Nanobody binding to an ABM domain-containing protein

The surface this nanobody covers on its target, an ABM domain-containing protein, comprises a helix bearing both hydrophobic and acidic side chains, a neighbouring strand, and the extended N-terminus. All structures and binding changes described here come from computation, and none has been checked by experiment.

Target sequence: MSDIAPATLPEPPYYVVVFSALITKGCEDYDERAAHMLELAFEQPGFLGIDSALSGSGLGITVSYWRDDASIRAWRDQAEHAVTRAEGRERWYEKFVVHVARVERSYSYTRPARS

Starting nanobody: QLQLVESGGGLVQAGGSMRLSCAASGTFRIIFAGWHRQAPGKQRELVARIGKSKTAYDDSVKGRFTISRDNTKNTVYLQMNSLKVEDTAVYYCAALGYDKDTGEFLAFNYWGQGTQVTVSS

Numbering is sequential along each chain and follows no antibody scheme. Residues belong to the binder unless marked as the target's. Each round modifies the current lead, the best design so far.

Q: What is the expected binding outcome of N109→D?

A: Probably diminished binding. In CDR3, N109 hydrogen-bonds to target D51 and the backbone of target A5 and I50, whereas the variant has no reliable pose. Aspartate likely removes a hydrogen-bond donor and sets like charges together.

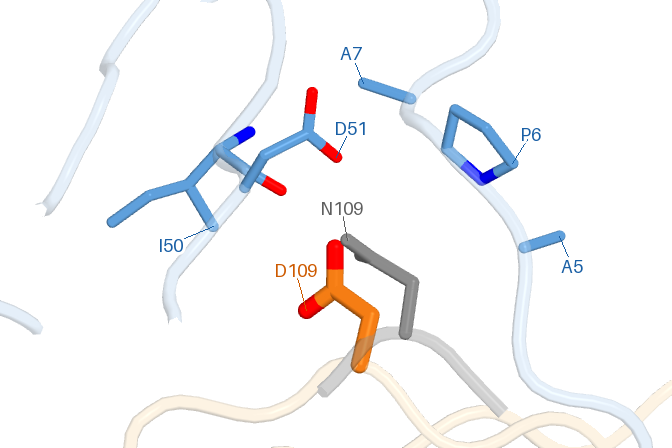
N109→D near target A5, I50 and D51, with the old side chain gray, the new one orange and target residues blue. In every panel, a dashed line is a polar contact in that particular model; some don't hold up in repeat predictions, and the text doesn't count them.

Q: Predict the outcome of R49→Y/A107→M on complex formation.

A: Complex formation is predicted to be disfavoured. R49 in CDR2 rests against target F42, and A107 in CDR3 pairs backbones with target S52. The variant cannot be placed with confidence, so neither replacement can be singled out.

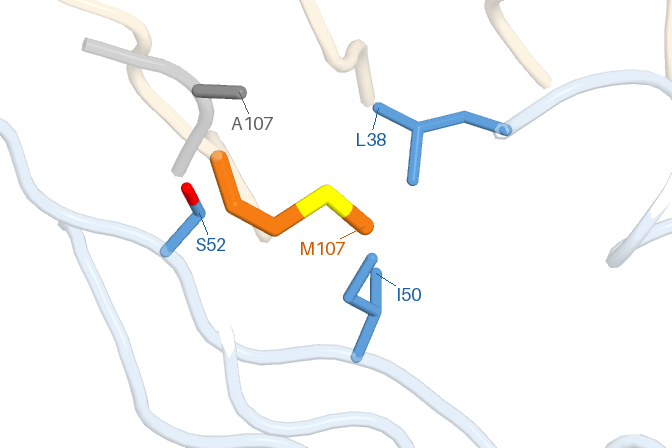
A107→M beside target L38, I50 and S52.

Q: Should K54→R/N109→D be considered a gain-of-binding variant?

A: No, it is predicted to lose binding heavily. K54 in CDR2 meets target E43 in the current lead, but the variant's pose is uncertain. The loss exceeds that of N109→D alone, suggesting that arginine adds a cost despite preserving the charge.

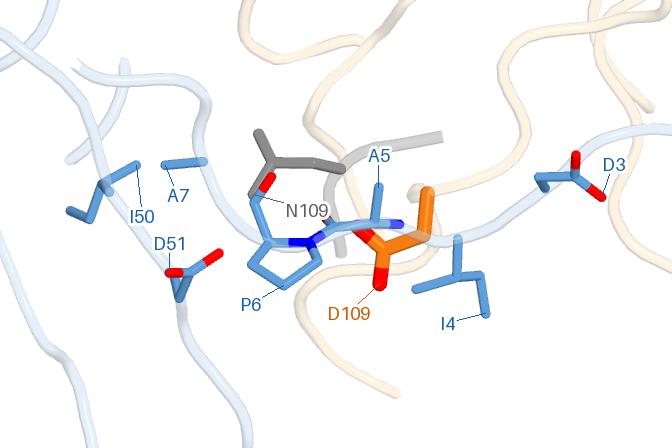
N109→D, overlaid on the earlier pose, near target A5, I50 and D51.

Q: Evaluate the effect of I50→L/A107→Q on affinity for the target.

A: Predicted affinity decreases. The binder's I50, in CDR2, only grazes target F42, while A107 bonds to the target strand. Glutamine may crowd that strand, though no dependable pose emerges to show it.

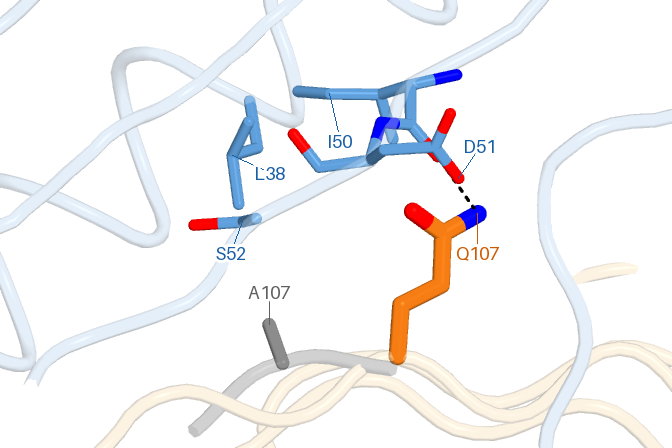
A107→Q beside target L38, I50, D51 and S52.

Q: What is the expected binding outcome of F32→E/Y98→K?

A: Probably greatly diminished binding. F32 in CDR1 nestles against target F42, F47 and I50, and Y98 in CDR3 touches target A35. The variant has no convincing pose, plausibly because charges suit these nonpolar surfaces poorly.

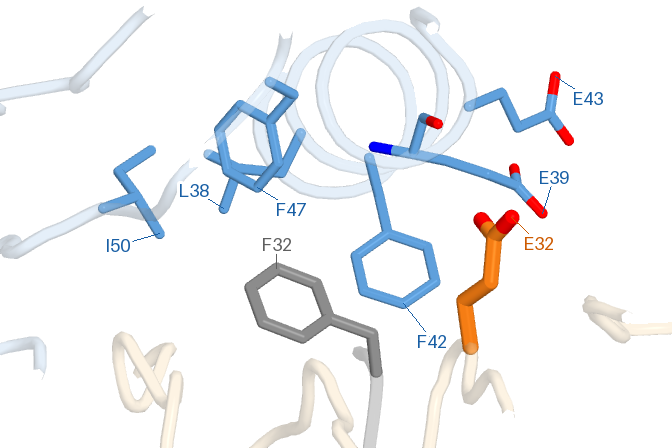
F32→E among target F42, F47 and I50.

Q: Predict the outcome of L96→F on complex formation.

A: Complex formation is predicted to be favoured, and this becomes the current lead. Like leucine, phenylalanine at this CDR3 position contacts target L38 and I50, and its larger ring may fill the space better. The gain comes despite lost backbone pairing with target S52 and L54 and lost packing against target A53.

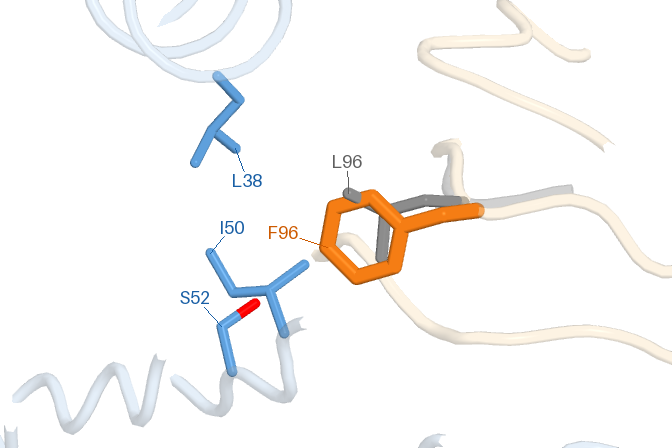
L96→F beside target L38, I50 and S52.

Q: Should L106→D/A107→P be considered a gain-of-binding variant?

A: Yes, it is predicted to gain binding, and both replacements are kept. D106 lies against target L54 as leucine does. P107 gives up alanine's backbone hydrogen bond to target S52, only brushing target L38 and S52, and Y98 leaves target A35. These contacts do not explain the gain, though proline may stiffen CDR3 usefully.

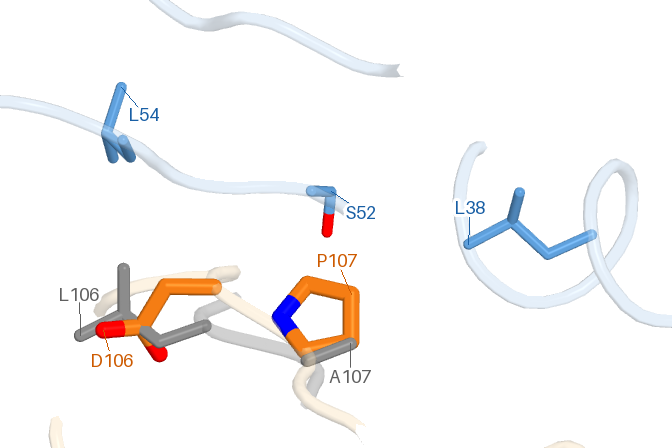
L106→D/A107→P near target L38, S52 and L54.

Q: Evaluate the effect of F108→Q on affinity.

A: Predicted affinity increases, so Q108 joins the current lead. Glutamine retains phenylalanine's contact with target I4 and adds a hydrogen bond to the backbone of target S52, which may secure CDR3 along the strand.

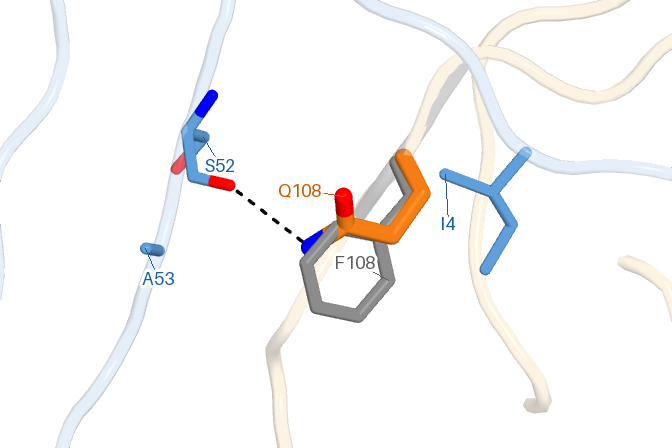
F108→Q beside target I4, S52 and A53.

Q: What is the expected binding outcome of F96→K?

A: Probably diminished binding. Lysine still reaches target L38 and I50 and even hydrogen-bonds to target S52, with further contacts appearing elsewhere. The cost of burying a charge among hydrophobic side chains likely outweighs these additions.

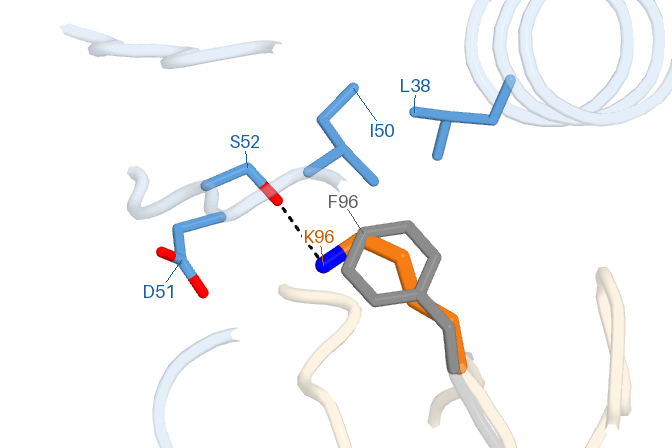
F96→K beside target L38, I50 and S52.

Q: Predict the outcome of F28→Y/F32→A on complex formation.

A: Complex formation is predicted to be disfavoured. Neither ring at position 28 in CDR1 makes lasting target contact. A32 keeps target F42 but loses target F47 and I50, and D106 and Q108 lose their hydrogen bonds to the target strand. The missing ring at 32 is the likelier cause, though it is not tested alone.

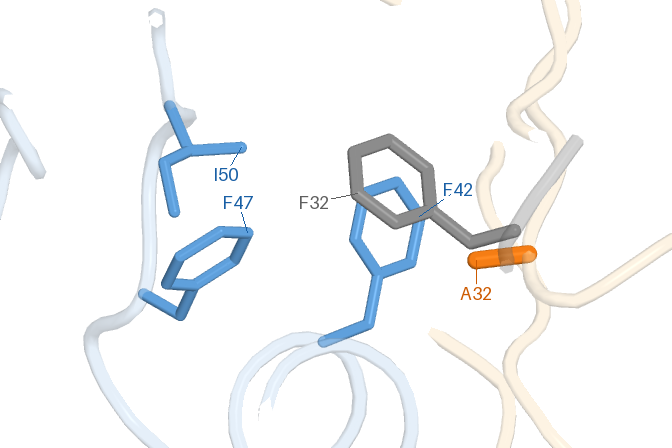
F32→A near target F42, F47 and I50.

Q: Should F32→P/Y110→H be considered a gain-of-binding variant?

A: No, it is predicted to lose binding. P32 touches target L38 and F42 but lacks phenylalanine's reach to target F47 and I50. In CDR3, H110 preserves tyrosine's contact with target I4. Poorer hydrophobic coverage may matter, but either replacement could contribute.

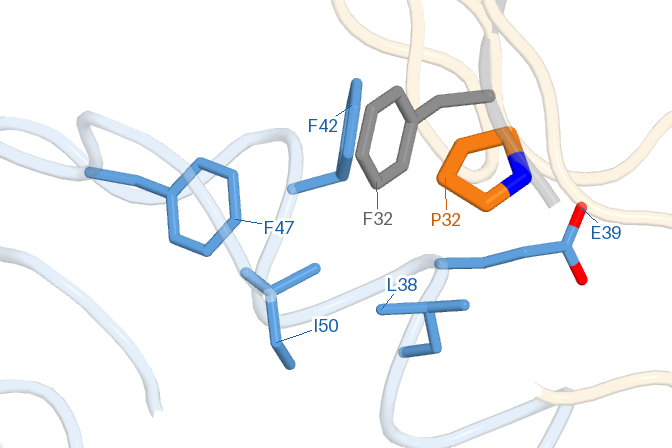
F32→P near target L38, F42, F47 and I50.

Q: Evaluate the effect of R49→P/F105→I on affinity.

A: Predicted affinity decreases sharply. R49 contacts target F42 and bonds to the backbone of target F47, while F105 in CDR3 spans target Y30, D31, A34, A35 and L38. The variant has no trustworthy pose. Proline may distort CDR2, and isoleucine may cover less of the helix.

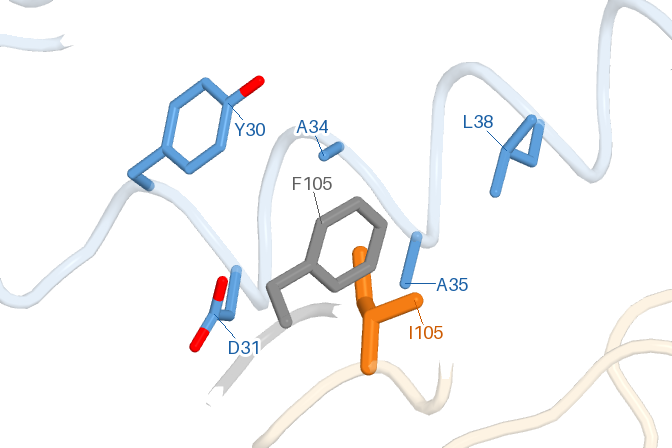
F105→I beside target Y30, D31, A34, A35 and L38.

Q: What is the expected binding outcome of G103→A?

A: Probably unchanged binding, so the current lead stays. Glycine and alanine alike only skim target D31 from CDR3. S53 gains a hydrogen bond to target E43 and Y98 regains target A35, without evident benefit.

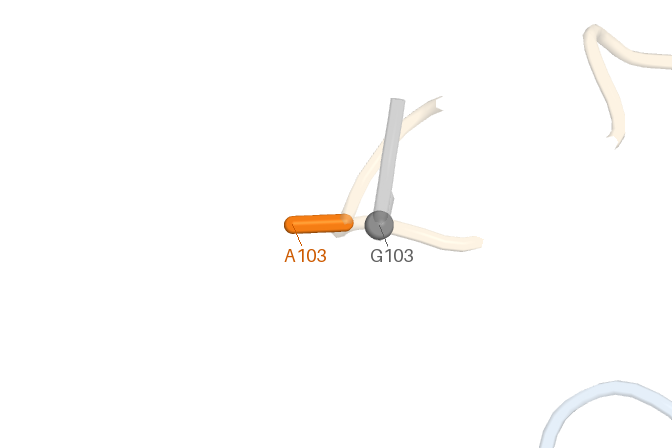
G103→A, with no target residue near enough to draw.

Q: Predict the outcome of Y110→H on complex formation.

A: Complex formation is predicted to be strongly disfavoured. Y110 leans on target I4, and the variant cannot be positioned reliably. The smaller, more polar histidine may hold the target's N-terminus less well. The contacts do not explain why the loss is milder alongside F32→P.

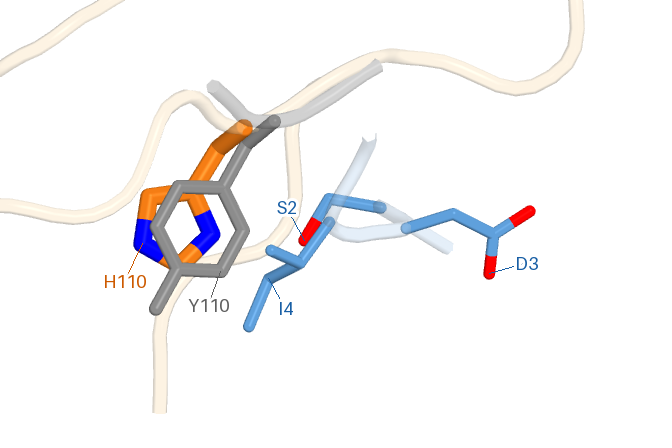
Y110→H beside target S2, D3 and I4.

Q: Should D106→N/P107→A be considered a gain-of-binding variant?

A: No, it is expected to lose binding. Like aspartate, N106 hydrogen-bonds to the backbone of target L54. A107 recovers its backbone bond to target S52, but Q108 loses its own bond there. That exchange, a looser loop or the lost charge could be responsible.

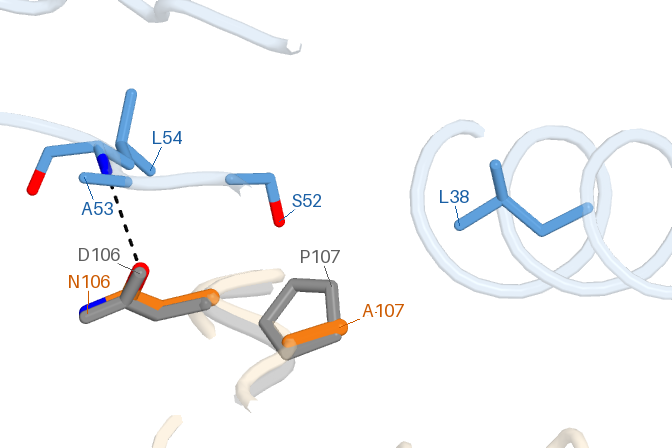
D106→N/P107→A near target L38, S52 and L54.

Q: Evaluate the effect of A56→N/G103→P on affinity.

A: Predicted affinity increases, and both replacements enter the current lead. In CDR2, N56 grazes target F42 where alanine has no lasting contact, while P103 remains marginal to target D31. Elsewhere, S53 bonds to target E43 and E104 settles against target L54. The benefit may come indirectly through loop shape, and cannot be assigned to either replacement.

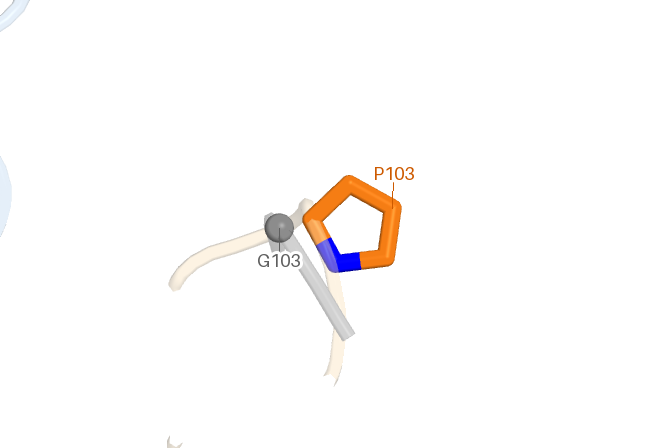
G103→P, with no target residue within drawing range.

Q: What is the expected binding outcome of I31→N/P107→L?

A: Probably greatly diminished binding. I31 in CDR1 covers target A35, L38 and E39; asparagine keeps target E39 but trades the other packing for a hydrogen bond to the backbone of target A35. L107 reaches target A35 instead of brushing target L38 and S52. F105 also loses target L38, and E104 and D106 lose contacts with target L54, suggesting a displaced CDR3.

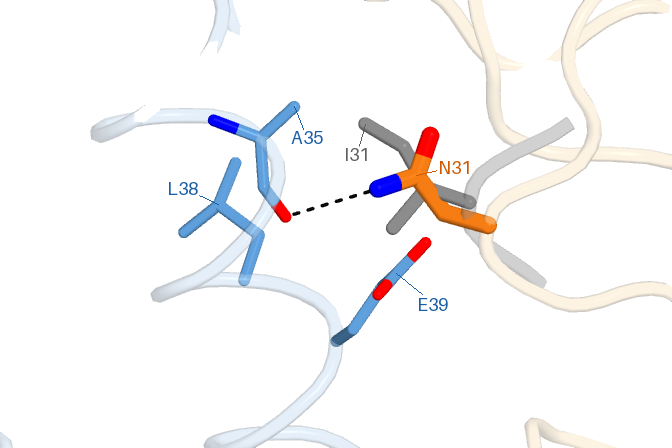
I31→N beside target A35, L38 and E39.

Q: Predict the outcome of D106→A/P107→A on complex formation.

A: Complex formation is predicted to be disfavoured. A106 loses aspartate's packing and hydrogen bond with target L54. Once again A107 bonds to target S52 while Q108 lets go, suggesting that D106 and P107 together help position the glutamine.

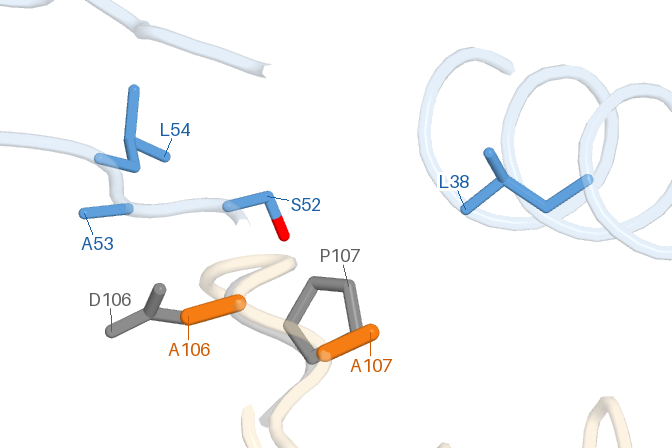
D106→A/P107→A near target L38, S52 and L54.

The best design overall carries A56→N/L96→F/G103→P/L106→D/A107→P/F108→Q. It is predicted to bind far better than the starting nanobody, and its interface is modelled with confidence.

Final sequence: QLQLVESGGGLVQAGGSMRLSCAASGTFRIIFAGWHRQAPGKQRELVARIGKSKTNYDDSVKGRFTISRDNTKNTVYLQMNSLKVEDTAVYYCAAFGYDKDTPEFDPQNYWGQGTQVTVSS

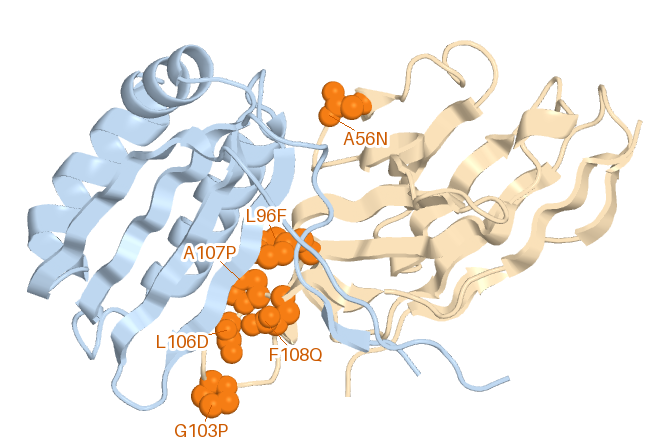
The final complex, with the target pale blue, the binder pale orange and side chains that differ from the start as orange spheres.

Against this target, the predictions favour hydrophobic coverage of the helix and adjoining strand. The clearest case is F96 against target L38 and I50; paired replacements also support keeping I31, F32 and F105. In CDR2, they favour retaining R49 and K54 near target F42 and E43.

Along the target's strand and N-terminus, the predictions favour hydrogen-bonding amides at 108 and 109 and tyrosine at 110. D106 with P107, and N56 with P103, are supported as pairs. They disfavour charge on the hydrophobic patch, aspartate at 109 beside target D51 and, on paired evidence only, smaller side chains at 32 or bulky ones at 107.